Engineer: The target is an HNH endonuclease from an unclassified Mesorhizobium, possibly just one domain of it: MEKRAAHVAVYRAIRSGKLTRGCCEVCGSEKNVDAHHAVEIDSEAYSKPLDSIVWLCRSHHRRLHSRLRKQGGAA

The starting antibody Fv, with each chain numbered sequentially, is: VH: QVQLVQSGAEVKKPGSSVKVSCKASGGSLLNYKVSWVRQAPGQGLEWMGGIYLLLDYANYAQKFQGRVTITADESTSTAYMELSSLRSEDTAVYYCARGYLLLLRGGMSVWGKGTTVTVSS VL: QSVLTQPPSVSAAPGQKVTISCSGSSSNIGSEAVSWYQQLPGTAPKLLIYDNSKRPSGIPDRFSGSKSGTSATLGITGLQTGDEADYYCGTNDYSSGARGVFGGGTKLTVL

Co-folded model of the target and the binder:
């Protein structure tokens, strides 16, 4: 529930111009960049949906989720 | 309290390589980015590169591309920086620093004490 | 020279206030969070301010940070002789990939 609300808040903020999509934090790519809420570092990330954004390209975002799954936790 | 423990001082000849280690004590490096930052005598801080341990992804400042390799061992919570083809201008203190992997907004919150590398003939 | 510009030195008397500027561009300060680092003589740098204005635990509130446009400012009030150090701003720069960058540093002298 909170995760879905956070994604909606980000989506609306981008469409309205309140938030500008950043570059991938890992590689600097501007292509296929998604917002990631890093609950693995900040358990309250979804309750602060515009403050806890990490921008990741799809490639690094998928790698991150794969690695977090290997650690036995869900992100 | 996490501490970053770096390997000891090195004296090297031009053309050789040096490998500096950075081990986390009382914590982990896994969910963090480790950066390597050097400081020549009387000079400012210079970012060399960093590694995202969880992603096994390293990036480098253009100046050092091709001469520096940054790696890590997750099981020992240790990061390494190897600088090859050493020159006298590589004489510096080399720091490792840990910042949050995905919240670069947190800066480099934990620093090692530095490793002095002296390059002389 | 760094892409982040800091004054080379500042000075003031104990108890006074100083500010240290850090000027960058849209590819760094304009789009990324700024951190400030204190380096006491002969020691490793220490994180002083992160995310433009936040203080780590143990950093007194007489240290403050702010950012406007492509510039950032470190403020220090109630200066103490122990504040005599080099101060660096740092951020990410995306002009040629994701890379860390530091300002050239500012030496603070306390009378």
């Amino acid at each position: 529930m909170e995760k879905r609300a956070a994604h909606v808040a980000v989506y609306r903020a981008i469409r309205s111009g309140k938030l500008t999509r950043g570059c991938c934090e890992v590689c600097g790519s501007e292509k296929n960049v998604d917002a990631h809420h890093a609950v693995e570092i900040d358990s309250e990330a979804y309750s602060k949906p515009l403050d806890s954004i990490v921008w990741l390209c799809r490639s690094h975002h998928r790698r991150l989720h794969s690695r977090l799954r290997k650690q036995g936790g869900a992100a | 309290q996490v501490q970053l423990v770096q390997s000891g001082a090195e004296v090297k000849k031009p053309g050789s390589s040096v490998k500096v280690s950075c081990k986390a004590s009382g914590g982990s490096l896994l969910n963090y980015k480790v950066s390597w930052v050097r400081q020549a005598p009387g000079q400012g801080l210079e970012w060399m590169g960093g590694i995202y341990l969880l992603l096994d992804y390293a990036n480098y400042a253009q100046k050092f591309q091709g001469r520096v390799t940054i790696t890590a061992d997750e099981s020992t919570s240790t990061a390494y920086m190897e600088l090859s083809s050493l020159r006298s201008e590589d004489t510096a203190v080399y720091y490792c620093a840990r910042g949050y992997l995905l919240l670069l907004r947190g800066g480099m919150s934990v620093w090692g004490k530095g490793t002095t590398v002296t390059v002389s003939s | 020279q760094s892409v982040l510009t800091q004054p080379p030195s500042v000075s003031a008397a104990p108890g006074q206030k100083v500010t240290i500027s850090c000027s960058g561009s849209s590819s760094n300060i304009g789009s990324e969070a700024v951190s400030w680092y204190q380096q006491l003589p002969g020691t490793a740098p220490k994180l002083l301010i992160y995310d433009n204005s936040k203080r780590p635990s143990g950093i007194p509130d007489r240290f403050s940070g702010s950012k406007s446009g492509t510039s950032a400012t470190l403020g220090i009030t109630g200066l103490q002789t122990g504040d005599e150090a080099d101060y660096y701003c740092g951020t990410n720069d995306y002009s040629s990939g994701a890379r860390g960058v530091f300002g050239g540093g500012t030496k603070l002298t306390v009378l």

Analyst: None of these binders has been made or tested, so all structures and binding effects are predictions.

Engineer: The first step is VH L104→G/R105→K/G106→R, in CDR-H3. What happens?

Analyst: Predicted affinity is higher, and this becomes the parent. VH R106 rests against target I41, where glycine made no steady contact. VH 105 goes from grazing target D51 to grazing I53, and VH 104 has no steady contact either way. VH N31, Y32 and Y100 gain contacts with target E40, I41 and A38 respectively, while VH Y52 lets go of target E25 and V26, and VH L102 of V54. The gain may come from this shift toward the target's I41 loop, but no single edit can be credited.

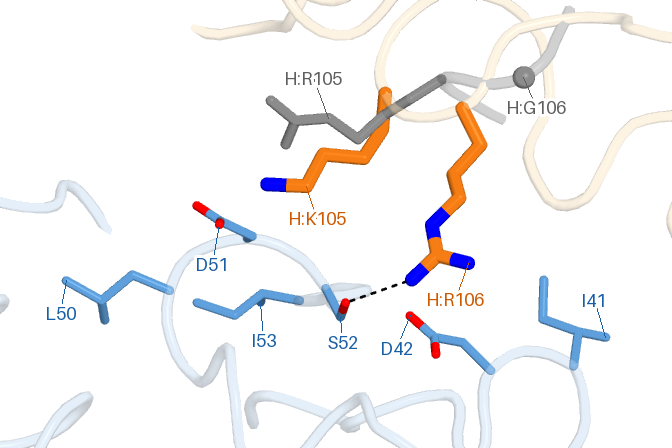
VH R105→K/G106→R near target I41, D51 and I53, with old side chains gray, new ones orange and target residues blue. These views use one predicted model apiece and draw its polar contacts as dashes; some don't hold up in repeat predictions, and the text doesn't count them.

Engineer: What about VH L30→T/Y100→N?

Analyst: The pair lowers predicted affinity, so the parent stays. VH Y100 in CDR-H3 covered target A38, E40, I41 and V54 and hydrogen-bonded to E40; asparagine keeps only I41. In CDR-H1, threonine just brushes target Q71, which VH L30 lay against. The pose shifts, restoring the contacts lost in step one but pulling VH N31 and Y32 off the target. Smaller, more polar side chains probably cover these surfaces less well, though their shares can't be separated.

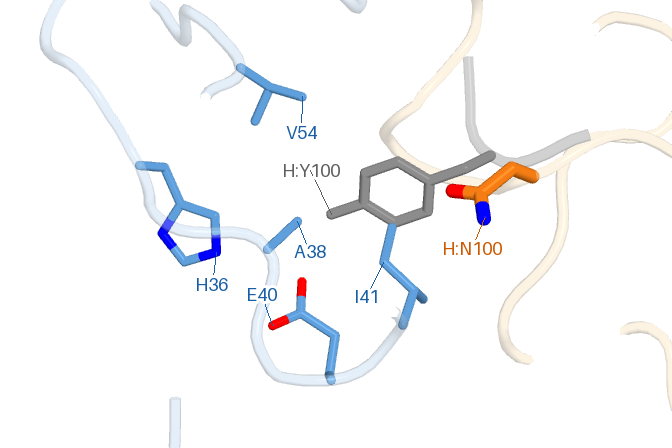
VH Y100→N with target A38, E40, I41 and V54.

Engineer: And VH N59→W, in CDR-H2?

Analyst: Affinity is predicted to be higher, and the edit is kept. Asparagine had no steady contact, whereas tryptophan lies against target V26 and hydrogen-bonds to its backbone. An indole offers both a broad nonpolar face and an NH donor, which apparently outweighs VH L55 losing target V26 and L64, and VH Y57 losing H60.

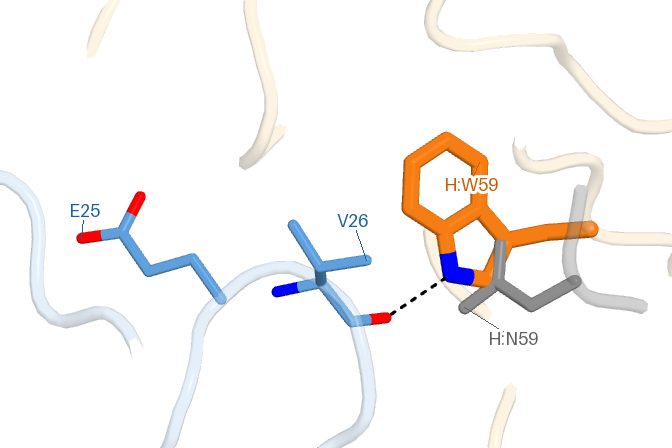
VH N59→W beside target E25 and V26.

Engineer: Next is VH N31→Y with VL S31→R.

Analyst: This gives higher predicted affinity, and both edits carry forward. In CDR-H1, VH N31 hydrogen-bonded to the target's E40 backbone and to Q71. Tyrosine gives up those bonds but spans target E40, L68 and Q71, and VH L55 regains target L64. In CDR-L1, arginine just reaches target C23 and E30, where serine had no steady contact. The ring's wider coverage or the positive charge near a glutamate could each contribute.

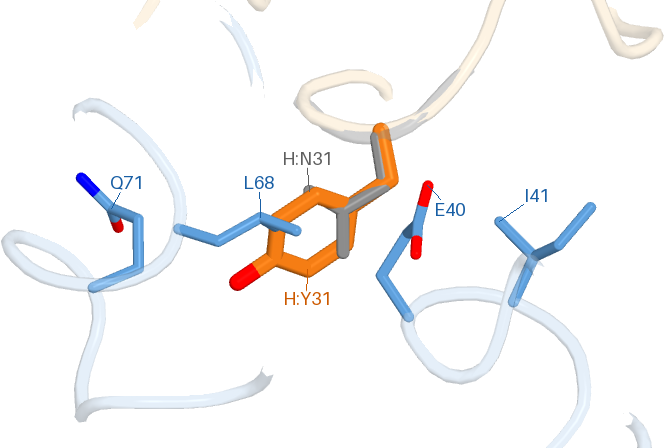
VH N31→Y among target E40, I41, L68 and Q71.

Engineer: How does VH Y100→M fare?

Analyst: Predicted affinity is about the same, and the parent keeps tyrosine. Methionine holds target I41 but loses A38, V54 and the hydrogen bond to E40, while VH Y31 picks up I41. So that bond looks dispensable. With the asparagine variant in mind, nonpolar bulk against I41 may be what counts.

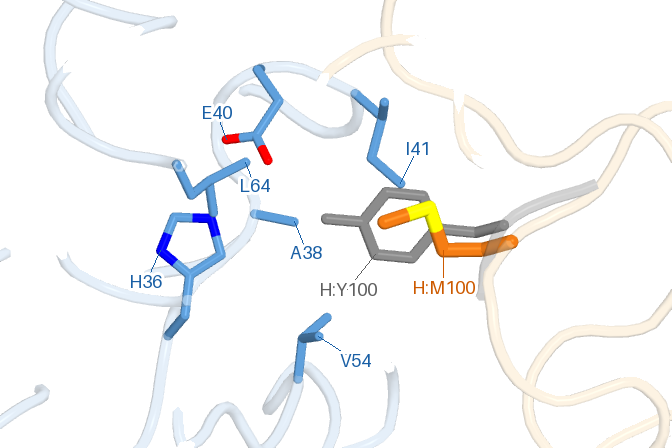
VH Y100→M with target A38, E40, I41 and V54.

Engineer: What does VH L55→Y do in CDR-H2?

Analyst: It makes predicted affinity much lower and is dropped. Leucine nestled against H60, R63 and L64 on the target helix, with a backbone hydrogen bond to R63. Tyrosine touches target V26, H60 and R63 and bonds to the H60 backbone, but loses L64 and the R63 bond. VH L54 also loses its backbone bond to target R67, and VH Y52 its contact with L64. The larger ring seems to disturb how the whole loop sits on the helix.

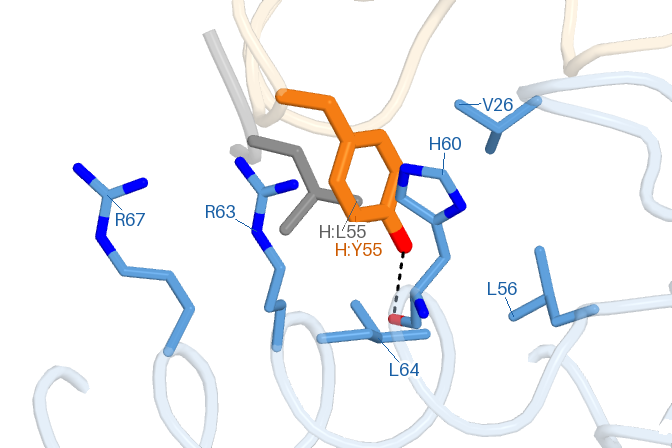
VH L55→Y against target V26, H60, R63 and L64.

Engineer: Now VH L54→Q/L101→Y.

Analyst: Predicted affinity is far lower, so neither is retained. VH L54 lay across target L64, R67 and L68. Glutamine keeps L64 and the backbone bond to R67, and adds a hydrogen bond to Q71, but covers less of the helix. VH 101 leaves target E25 for I53 and V54, with hydrogen bonds to the S52 and I53 backbone. The pose moves, and VH W59 loses its bond to target V26. The new bonds apparently don't repay the lost fit, though either edit could be responsible.

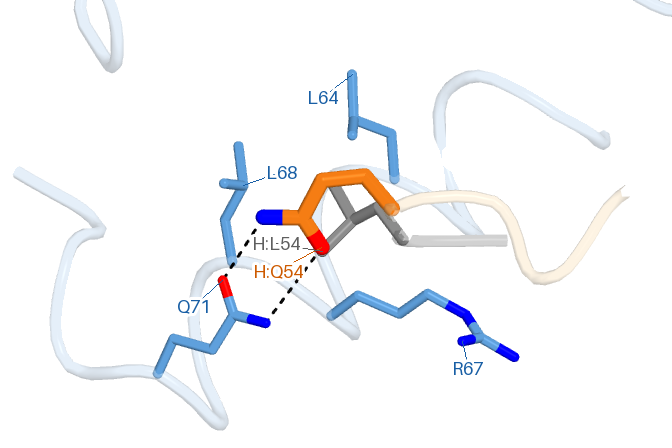
VH L54→Q with target L64, R67, L68 and Q71.

Engineer: What about VH K33→S, in CDR-H1?

Analyst: Here predicted affinity is higher, making this the new parent. Neither residue contacts the target steadily, and the only gain is VL Y94 settling against target G28. The contacts don't really explain the result. Removing a long, charged side chain may help neighboring loops settle, but that is conjecture.

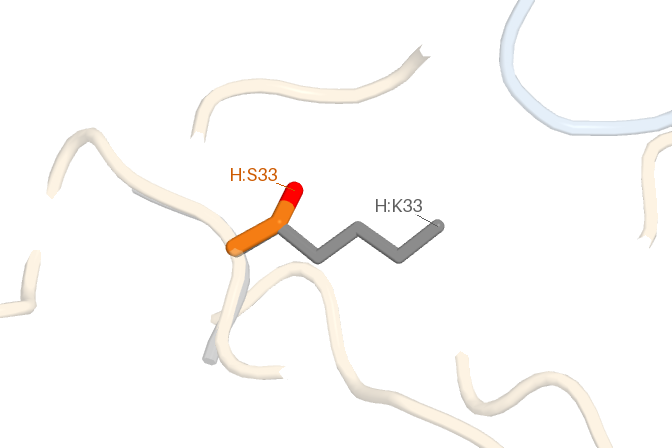
VH K33→S, with no target residue close enough to be drawn.

Engineer: And VL R31→K?

Analyst: Predicted affinity is essentially unchanged, so arginine stays. In this parent, VL R31 forms a salt bridge with target E30, while lysine only skims C23 and E30. Either a nearby positive charge is enough, or the bridge contributes little.

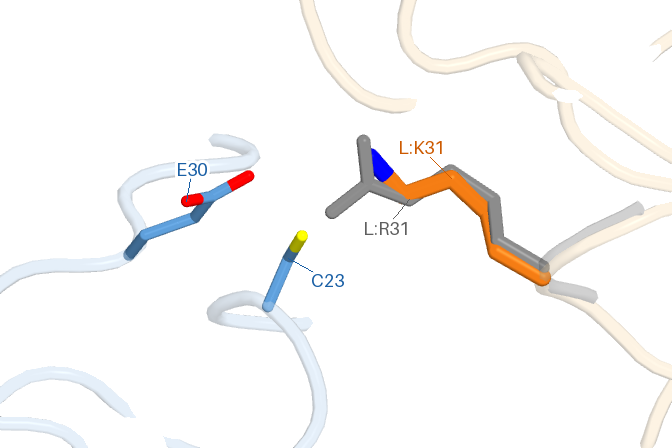
VL R31→K near target C23 and E30.

Engineer: Then VH L55→E/Y100→H/L101→E?

Analyst: The prediction is for much lower affinity, and the parent stands. No reliable pose emerges, so the new contacts can't be described. Previously, VH L55 sat on the target's H60, R63 and L64, VH Y100 on its A38, I41 and V54, and VH L101 on its E25. Making all of them more polar plausibly removes too much nonpolar contact.

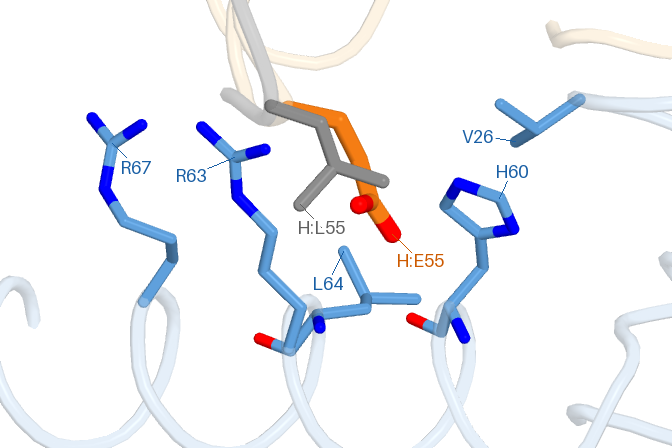
VH L55→E with target V26, H60, R63, L64 and R67.

Engineer: What happens with VH L55→Y alongside VL Y94→L?

Analyst: Affinity is predicted to be lower, and both are discarded. This time VH Y55 keeps target L64 and bonds to the H60 and L64 backbone. Yet the R63 bond again disappears, and VH L54 loses target L68 and its backbone bond to R67. In CDR-L3, VL Y94 rested on target C23 and G28, whereas leucine hardly reaches C23. The repeated disturbance along the helix points to the tyrosine, though the VL edit's own effect is unknown.

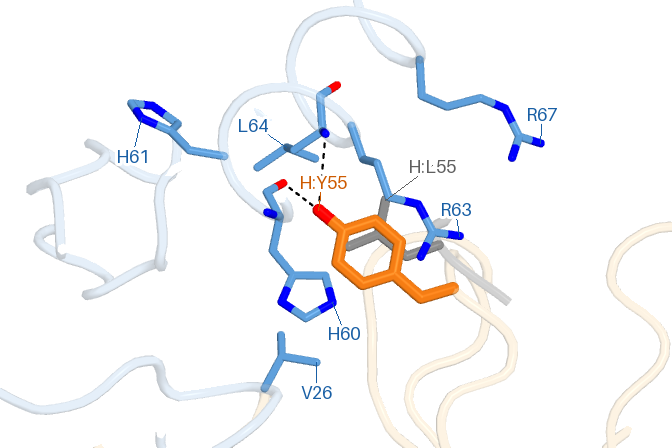
VH L55→Y beside target H60, R63, L64 and R67.

Engineer: How about VH Y57→V with VL R31→S/A98→Q?

Analyst: That combination has lower predicted affinity and isn't adopted. VH Y57 covered target V26 and C27, and valine reaches only V26. VL S31 loses the salt bridge to target E30. VL A98 lightly touched the target loop from C24 to G28, but glutamine has no steady contact. VL R99 gains a hydrogen bond to the target's C27 backbone, which seems too little to offset the thinner coverage. No one edit can be blamed.

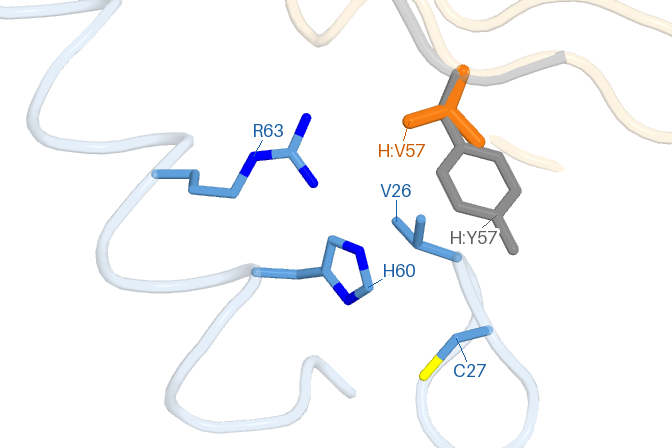
VH Y57→V near target V26, C27, H60 and R63.

Engineer: What does VH R106→N change?

Analyst: It leaves predicted affinity roughly level, and the parent is retained. VH R106 now has a salt bridge with target E25 and a hydrogen bond to the I53 backbone, while asparagine merely grazes E25. Those bonds may do little more than repay the cost of shedding water. That also cautions against crediting arginine for step one.

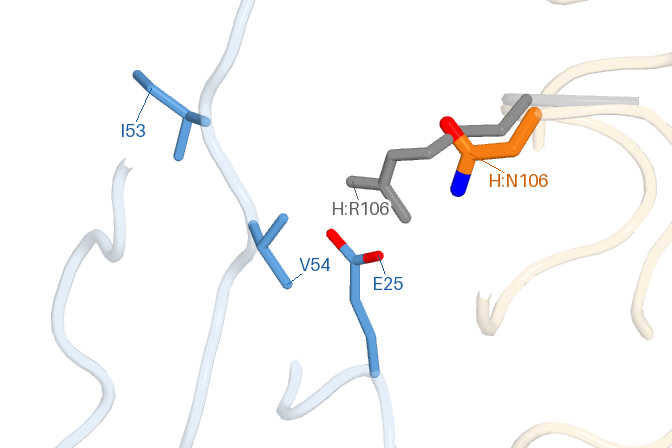
VH R106→N with target E25, I53 and V54.

Engineer: And VH Y32→R/L102→F?

Analyst: Predicted affinity ends up much lower, so the parent holds. VH 32 still touches target I41, and VH 102 still touches target E25. VH L55 loses target H60, and VL R99 gains a bond to the C27 backbone. These small changes don't explain so large a drop. A charge beside nonpolar I41 or a bulkier ring in CDR-H3 might be costly.

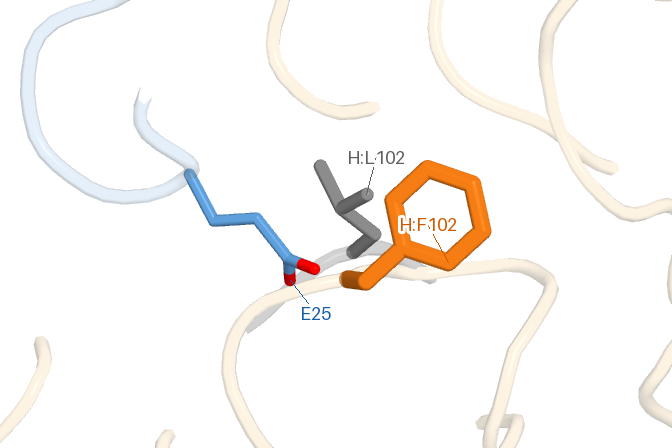
VH L102→F beside target E25.

Engineer: What about VH L101→E by itself?

Analyst: Much lower affinity is predicted, and leucine stays. It lay against target E25, which glutamate scarcely touches. Lost packing and repulsion between like charges are the likely causes. This edit alone could account for much of the drop in step ten.

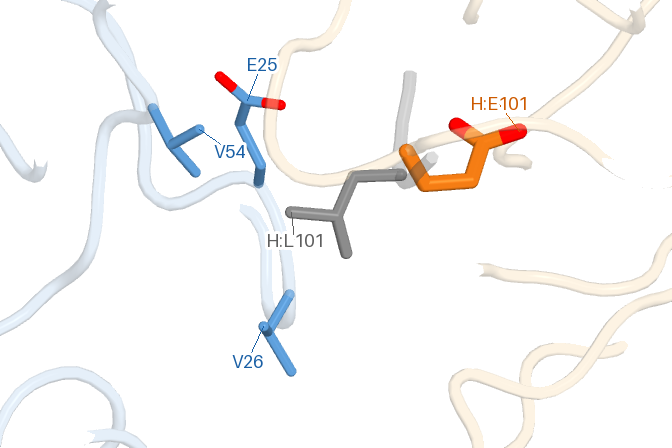
VH L101→E near target E25, V26 and V54.

Engineer: Which design comes out best overall?

Analyst: The parent from step eight, with a confidently modelled interface and much higher predicted affinity than the start. It carries VH N31→Y/K33→S/N59→W/L104→G/R105→K/G106→R and VL S31→R.

Its sequence is: VH: QVQLVQSGAEVKKPGSSVKVSCKASGGSLLYYSVSWVRQAPGQGLEWMGGIYLLLDYAWYAQKFQGRVTITADESTSTAYMELSSLRSEDTAVYYCARGYLLLGKRGMSVWGKGTTVTVSS VL: QSVLTQPPSVSAAPGQKVTISCSGSSSNIGREAVSWYQQLPGTAPKLLIYDNSKRPSGIPDRFSGSKSGTSATLGITGLQTGDEADYYCGTNDYSSGARGVFGGGTKLTVL

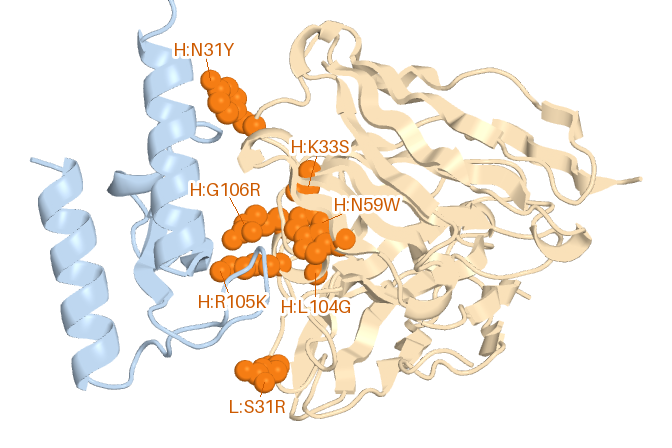
The final complex, with the target pale blue, the binder pale orange and side chains that differ from the start as orange spheres.

Engineer: So what does this target want from a binder?

Analyst: The predictions favor close nonpolar and aromatic coverage. On the target helix from H60 to L68, they favor leucines at VH 54 and 55, with backbone bonds to target R67 and R63. On the target's C23 to G28 loop, they favor tryptophan at VH 59, with the clearest support, and leucine at VH 101, flanked by tyrosines at VH 57 and VL 94. Around target E40 and I41, they favor tyrosines at VH 31 and 32 and tyrosine or methionine at VH 100, though the evidence for VH 31 and 32 comes from combined edits. Away from the contacts, serine is preferred to lysine at VH 33.

The salt bridges from VH 106 and VL 31 look replaceable. The predictions argue against tyrosine at VH 55, an acidic side chain at VH 101 facing target E25, and giving up well-fitted nonpolar contacts for extra hydrogen bonds.